Researcher: The target is a Cro/Cl family transcriptional regulator from Burkholderiales, and the binder is a nanobody. What is known about this protein, and which part of it does the nanobody cover? These are the starting sequences, each numbered straight along its chain.
Target: MDILTYLDTKQLTRSAFASSLGVSPGLVYQWLNGLRPIAPGQCVAIERLTQGAITRRDLRSDWREIWPELAEEKV
Starting nanobody: QVQLVESGGGLVQAGGSLRLSCGASGTSISHFSMGWYRQASGKQRELVASISIRGNPDYADSVKGRFTISRDNAKNTVYLQMNSLKPEDTAVYYCKALGGGYDGIDSYWGQGTQVTVSS

Co-folded model of the target and the binder:
Amino acid sequence: MDILTYLDTKQLTRSAFASSLGVSPGLVYQWLNGLRPIAPGQCVAIERLTQGAITRRDLRSDWREIWPELAEEKV
Amino acid sequence: QVQLVESGGGLVQAGGSLRLSCGASGTSISHFSMGWYRQASGKQRELVASISIRGNPDYADSVKGRFTISRDNAKNTVYLQMNSLKPEDTAVYYCKALGGGYDGIDSYWGQGTQVTVSS
């Protein structure tokens, strides 16, 4: 799922999510509004934080170029 | 002013199909994460399917393989294709839009459309 749906479903604030990742709430605002791409390291951190509810594939459309190994994880 | 209007609900026999539509006005859905929720009589509203700003879908386990969410940003519309319908799918279906607001998450609900699945 995407970050917006995750935050809404878990009833989490932008600030709480940012604190869990060690980033500013302003950076999360930029992510949610499509103003800044999510850095690859933060995509991994978000996937781990959410226990796979949000995946690296959910966070970047170019994930095949960044993590080509994920294209081989079929089963 | 943002408005979401669901359509396509109705009465259908078990095993049948329906396609729900959610038309938006007052904003472009291109900046919104969209979701379909349902509420059966006497139960809490539950997330059925969501589709990200980029078009990545996610589904509740109870509907995986039977329901398909899609978005058409050019038509400002989100769809829910419901196949292999069961009586347990009987509910009011609601569309929801989620955006990154200034102070948090902006959310908007539709009015709902009734889906009734008869045995």

Modeller: Regulators of this family typically bind DNA through a helix-turn-helix fold, and the sequence here may be only one domain. The structures are modelled, and each verdict on binding comes from a prediction of how well the two chains fit together, not from a measurement. The target's site centres on its N-terminal stretch, with M1 and D2 in a loop, then L4, T5, L7 and D8 on a helix. Around it lie R14, Y29, L32 and N33, and a separate patch runs from R57 to S61. So the surface mixes greasy leucines with acidic and basic residues.

Researcher: What does the starting nanobody place there?

Modeller: In CDR1, S33 hydrogen-bonds to target D2 and T5 and rests on L4. In CDR2, S52 lies against D2, D58 against M1, and R54 hydrogen-bonds to the backbone of L59. In CDR3, K96 forms a salt bridge with D8, L98 covers L4, T5 and D8, and I105 sits on L4 and L7. The backbones of G101 and Y102 both hydrogen-bond to R14.

Researcher: Take a triple mutant first: N56R in CDR2, with D103N and I105F in CDR3. N56 makes only slight contact with target R57 and D58, D103 only grazes R14, and I105 covers L4 and L7.

Modeller: The calculation neither favors nor disfavors it, so the starting design remains the incumbent. R56 now forms a salt bridge with D58, though it also sits near the like-charged R57. F105 trades L7 for D8, and N103 still only grazes R14. With three replacements together, any gain from one could be hidden by a loss from another.

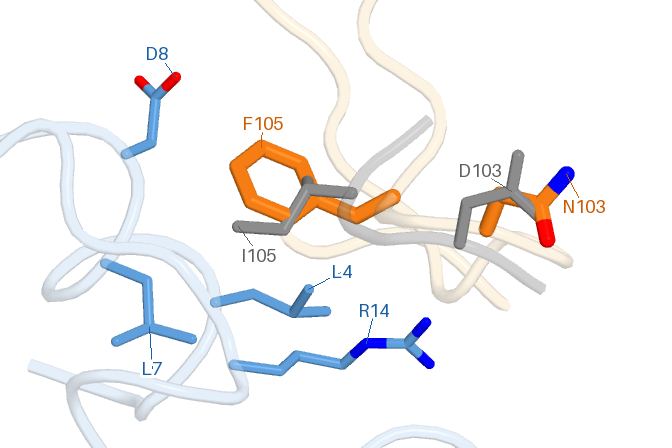
Close-up of I105F and D103N, with the old side chains gray, the new ones orange and target residues L4, L7, D8 and R14 blue. In every panel, a dashed line is a polar contact in that particular model; a bond that most other predictions lack is treated as absent in the text.

Researcher: And N56R alone, starting from that weak contact with R57 and D58?

Modeller: This mutant is predicted to bind more tightly, and it becomes the incumbent. R56 lies against R57 and D58 and forms the salt bridge with D58. The likely reason is charge: a positive side chain suits the acidic D58, apparently enough to outweigh having R57 nearby.

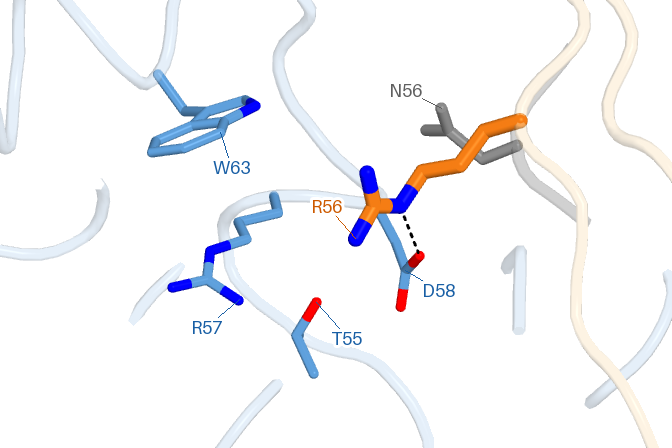
Close-up of N56R with target residues T55, R57, D58 and W63.

Researcher: Next is K96T in CDR3. K96 holds the salt bridge to target D8.

Modeller: The replacement is strongly disfavored by the calculation, and the incumbent stays. The model settles on no reliable placement for this mutant, so new contacts can't be read. Threonine carries no charge, so losing the partner for D8 is the probable cause.

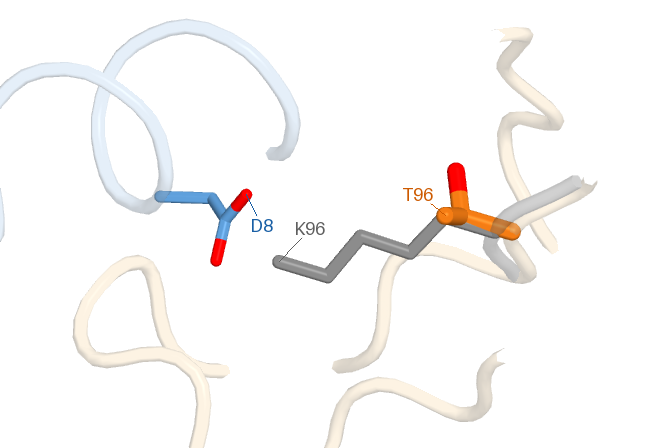
Close-up of K96T, laid onto the earlier design's pose, with target residue D8.

Researcher: What about G100S, also in CDR3? The glycine has only marginal contact with target L4 and N33.

Modeller: The modelled interaction gets stronger, and G100S is carried forward. S100 hydrogen-bonds to N33, while Y37, a framework residue, loses a hydrogen bond to D8. A small polar side chain probably suits the polar N33 better than glycine, which has no side chain to offer.

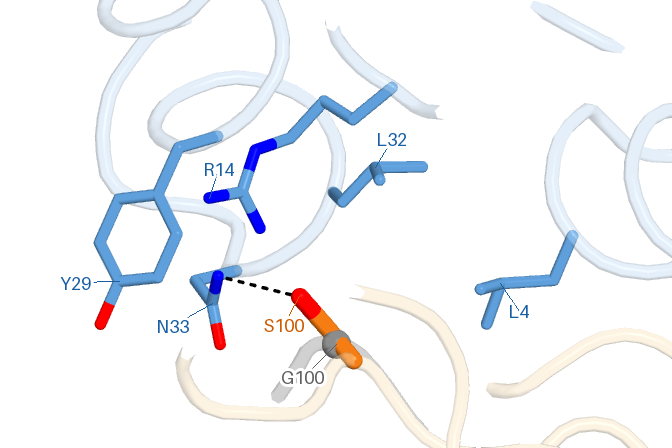
Close-up of G100S with target residues L4, R14, Y29, L32 and N33.

Researcher: Now R56N, which puts the original asparagine back where R56 pairs with target D58 and lies along R57.

Modeller: It is predicted to impair binding, so the arginine stays in the incumbent. N56 makes only faint contact with R57 and D58. Asparagine is polar but uncharged, which fits the loss of the salt bridge as the cause.

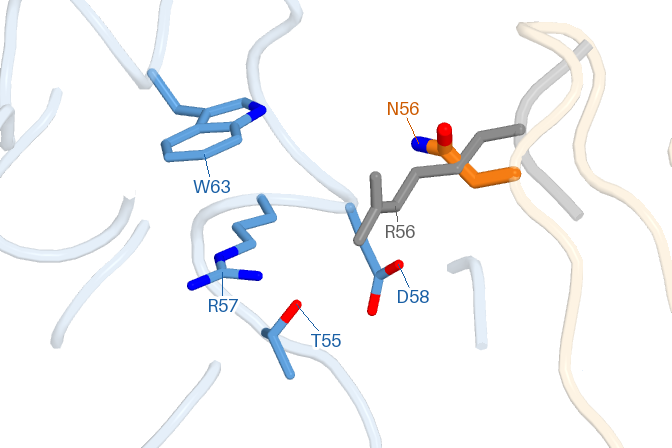
Close-up of R56N with target residues T55, R57, D58 and W63.

Researcher: Another triple mutant: S50L and I53E in CDR2, plus Y102D in CDR3. S50 lightly touches target T5, I53 lightly touches D2, L4 and L32, and the backbone of Y102 hydrogen-bonds to R14.

Modeller: The modelled interaction gets much weaker, and the incumbent is kept. No dependable pose emerges, so the contacts explain little. Two of the replacements add negative charge, and I53E does so near the target's acidic D2, which may contribute, but nothing here separates the three.

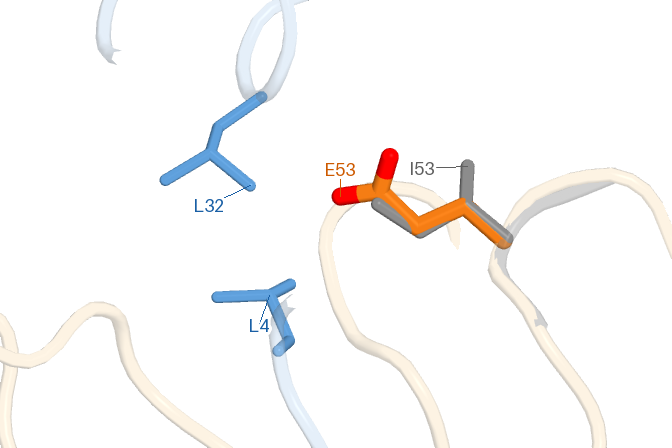
Close-up of I53E, laid onto the earlier design's pose, with target residues L4 and L32.

Researcher: Position 56 again, this time R56A. The arginine still has its salt bridge to target D58.

Modeller: Alanine is heavily disfavored by the calculation, and the incumbent keeps R56. The mutant has no trustworthy pose. Alanine can neither pair with D58 nor offer a polar group, which fits the direction of the change. Why the drop is so much larger than with asparagine isn't clear from the contacts.

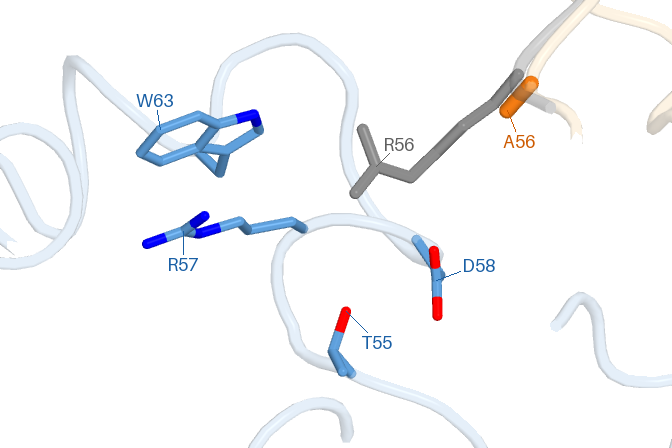
Close-up of R56A with target residues T55, R57, D58 and W63.

Researcher: There is another CDR2 arginine nearby. In the incumbent, R54 rests on target S61. What does R54S do?

Modeller: Predicted binding is essentially unchanged, and the incumbent stays as it is. S54 has no lasting contact with the target. The arginine's contact there seems to contribute little.

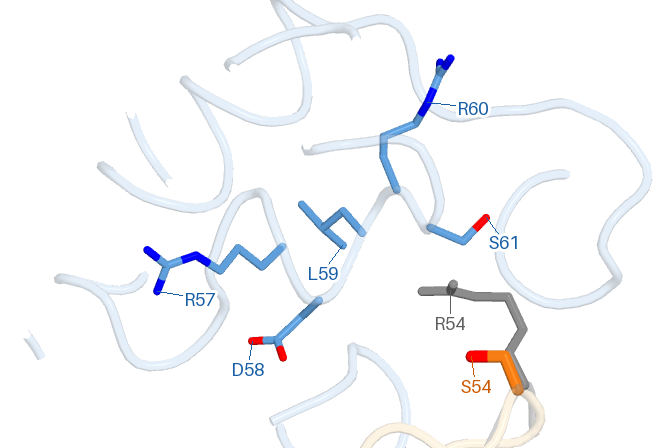
Close-up of R54S with target residues R57, D58, L59, R60 and S61.

Researcher: Then S33Y, R54W and I105V together. S33 hydrogen-bonds to target D2 and T5 and rests on L4, R54 touches S61, and I105 covers L4 and L7.

Modeller: This mutant is predicted to bind much more weakly, so none of the three is kept. The model finds no convincing pose. Two bulky aromatics and a smaller CDR3 side chain arrive at once, and the blame can't be divided among them.

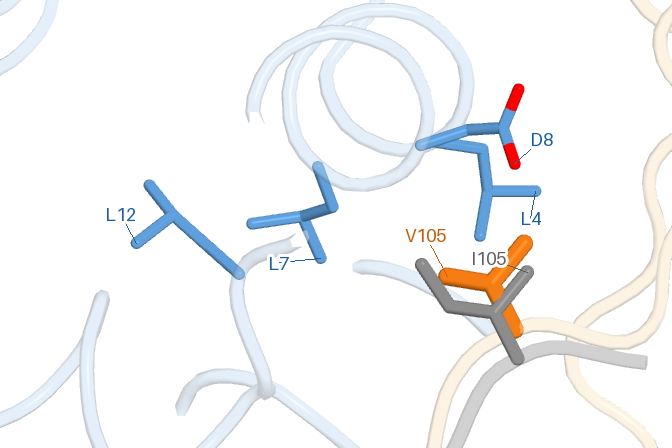
Close-up of I105V with target residues L4, L7, D8 and L12.

Researcher: Consider D58W in CDR2. This is the nanobody's own D58, which lies against target M1.

Modeller: The replacement is predicted to improve binding, and W58 enters the incumbent. It still lies against M1, and Y37 regains its hydrogen bond to target D8. A large aromatic side chain is probably a better match for the greasy methionine than a charged aspartate.

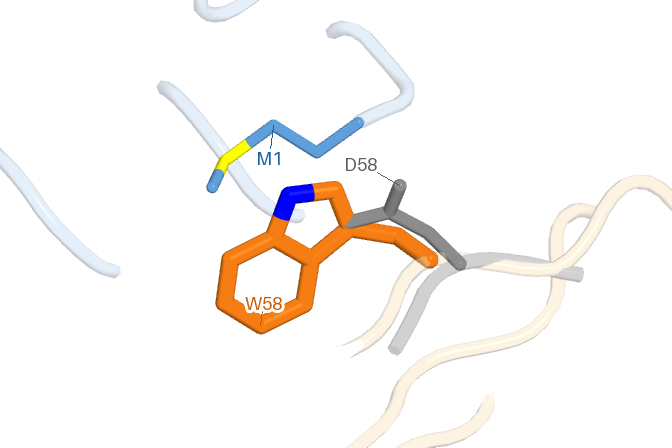
Close-up of D58W with target residue M1.

Researcher: Does serine do at position 56 what asparagine and alanine don't? The mutant is R56S, and R56 still pairs with target D58.

Modeller: No, the modelled interaction gets weaker, and the incumbent is unchanged. S56 only brushes D58. Like the other two, serine has no positive charge, so the missing salt bridge again looks responsible.

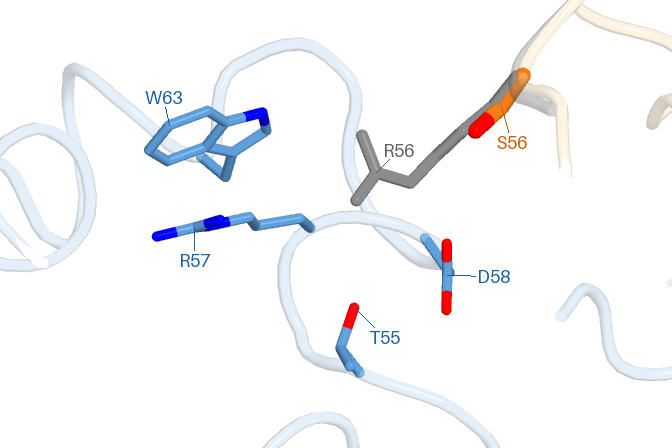
Close-up of R56S with target residues T55, R57, D58 and W63.

Researcher: Next, I53K in CDR2 with G101S and D103R in CDR3. I53 slightly touches target L4 and L32, the backbone of G101 hydrogen-bonds to R14, and D103 grazes R14.

Modeller: The trio is favored by the calculation, and all three replacements go into the incumbent. K53 hydrogen-bonds to the backbone of L32. S101 keeps the backbone bond to R14, R103 still only grazes R14, and S33 loses its hydrogen bond to T5. K53 makes the clearest new contact, but the gain can't be assigned to it alone.

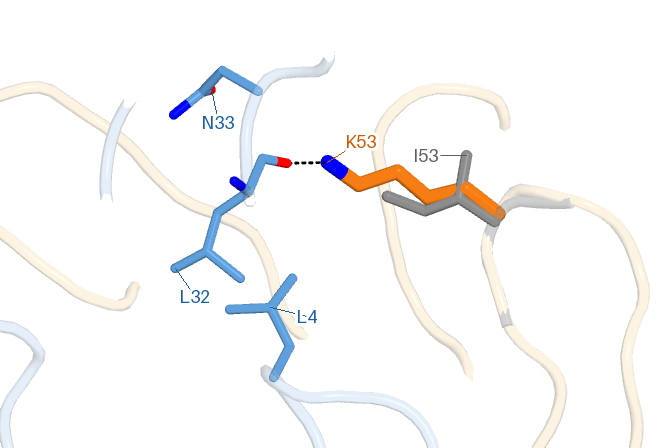
Close-up of I53K with target residues L4, L32 and N33.

Researcher: And Y102L in CDR3? In the incumbent, Y102 has just a glancing contact with target R14 and Y29.

Modeller: The calculation shows no real preference, so the tyrosine stays. L102 rests on Y29, and I105 now reaches R14 as well. Those extra contacts bring no predicted benefit, and the model doesn't show why.

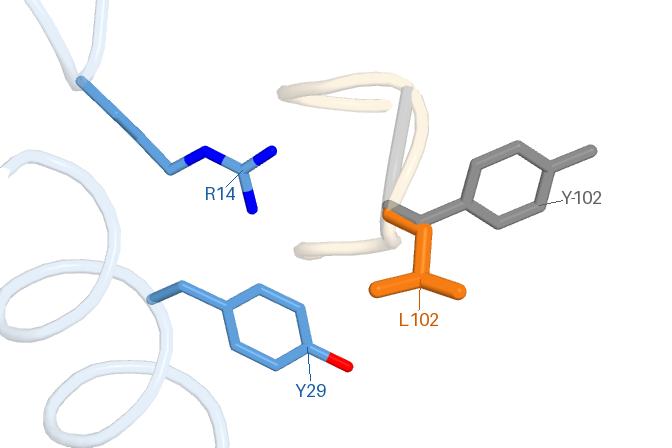
Close-up of Y102L with target residues R14 and Y29.

Researcher: Back to position 54 with R54P. Here R54 hydrogen-bonds to the backbone of target D58 and rests on S61.

Modeller: The prediction barely moves, and the incumbent keeps its arginine. P54 holds no stable contact with the target. As with serine, losing the arginine's contacts costs little, so they probably add little.

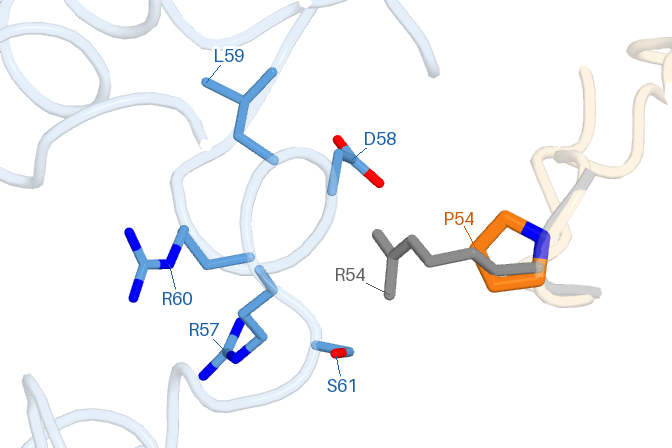
Close-up of R54P with target residues R57, D58, L59, R60 and S61.

Researcher: Now S33T, K53I and R56N in one mutant. S33 hydrogen-bonds to target D2 and rests on L4, K53 bonds to the backbone of L32, and R56 pairs with D58.

Modeller: It is predicted to impair binding severely, and the incumbent stands. T33 keeps the bond to D2, I53 sits on N33, and N56 bonds to the backbone of D58. Y37 loses its bond to D8, and S100 now reaches N33 through its backbone. The lost charge at position 56 probably contributes, since R56N is also disfavored alone, but the other shares are unknown.

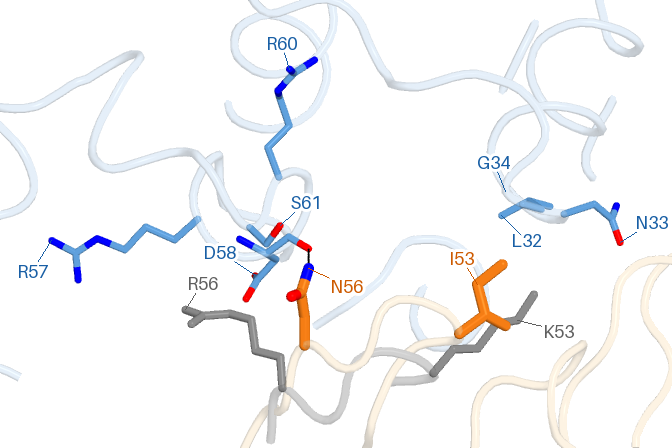
Close-up of R56N and K53I with target residues L32, N33, G34, R57, D58, R60 and S61.

Researcher: Another three: W58D, S100A and R103P. W58 lies against target M1, S100 hydrogen-bonds to R14 and N33 and rests on L32, and R103 grazes R14.

Modeller: This mutant is very strongly disfavored by the calculation, and nothing is carried forward. Its pose is too uncertain to read. Losing the aromatic at 58 and the polar group at 100 would both fit the result, but the replacements aren't separated.

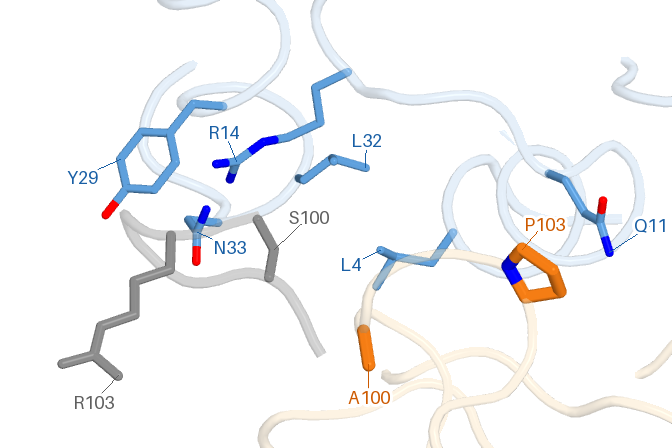
Close-up of S100A and R103P, laid onto the earlier design's pose, with target residues L4, Q11, R14, Y29, L32 and N33.

Researcher: What about S100E alone, given those bonds from S100 to target R14 and N33?

Modeller: It is predicted to bind more weakly, so S100 remains. E100 does gain a salt bridge with R14 and rests on Y29 and L32, but the bond to N33 is gone. The new charge pair apparently doesn't make up for what the small serine provides.

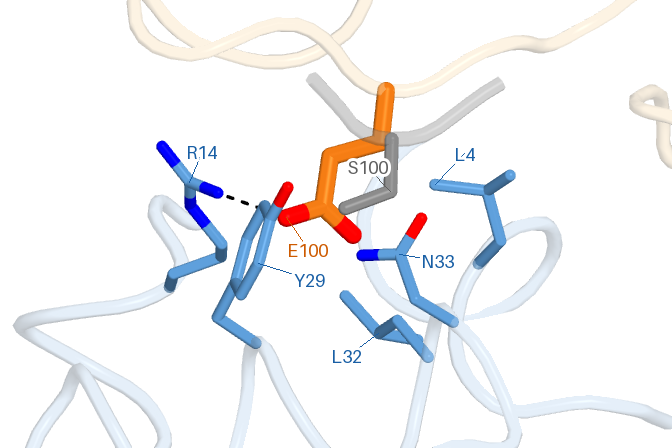
Close-up of S100E with target residues L4, R14, Y29, L32 and N33.

Researcher: Which design is the overall best, then?

Modeller: It is the incumbent carrying N56R, G100S, D58W, I53K, G101S and D103R, and it is predicted to bind much more tightly than the start.
Final nanobody: QVQLVESGGGLVQAGGSLRLSCGASGTSISHFSMGWYRQASGKQRELVASISKRGRPWYADSVKGRFTISRDNAKNTVYLQMNSLKPEDTAVYYCKALGSSYRGIDSYWGQGTQVTVSS

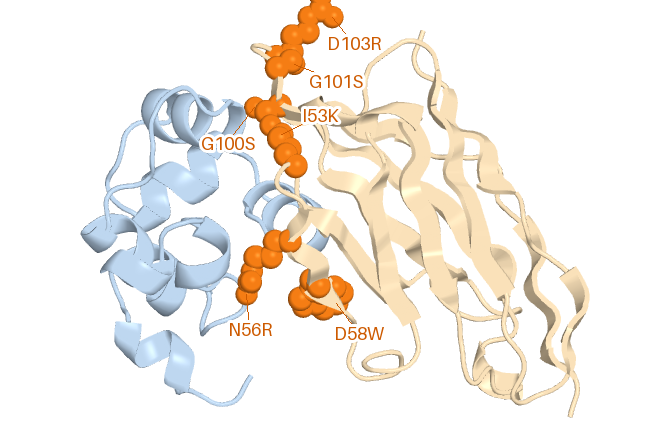
The whole final complex, with the target pale blue, the binder pale orange and the side chains that differ from the start shown as orange spheres.

Researcher: So what does this target want from a binder?

Modeller: The predictions favor positive charge facing its acidic residues: K96 against D8, and R56 against D58. At 56, asparagine, serine and alanine all do worse. They also favor a small polar side chain at 100, where serine beats both glycine and glutamate, and a large aromatic at 58 to cover M1.

Researcher: And the less certain positions?

Modeller: Position 54 tolerates serine or proline, and 102 tolerates leucine. K53, S101 and R103 are favored only as a group. S33, L98 and I105 line the leucine-rich helix in the final model, but no replacement at 33 or 105 is tested alone, and L98 is never varied. What the predictions advise against is removing the charge at 96 or 56, or trading S100 for a larger acidic residue. Whether any of these designs really binds is still unknown.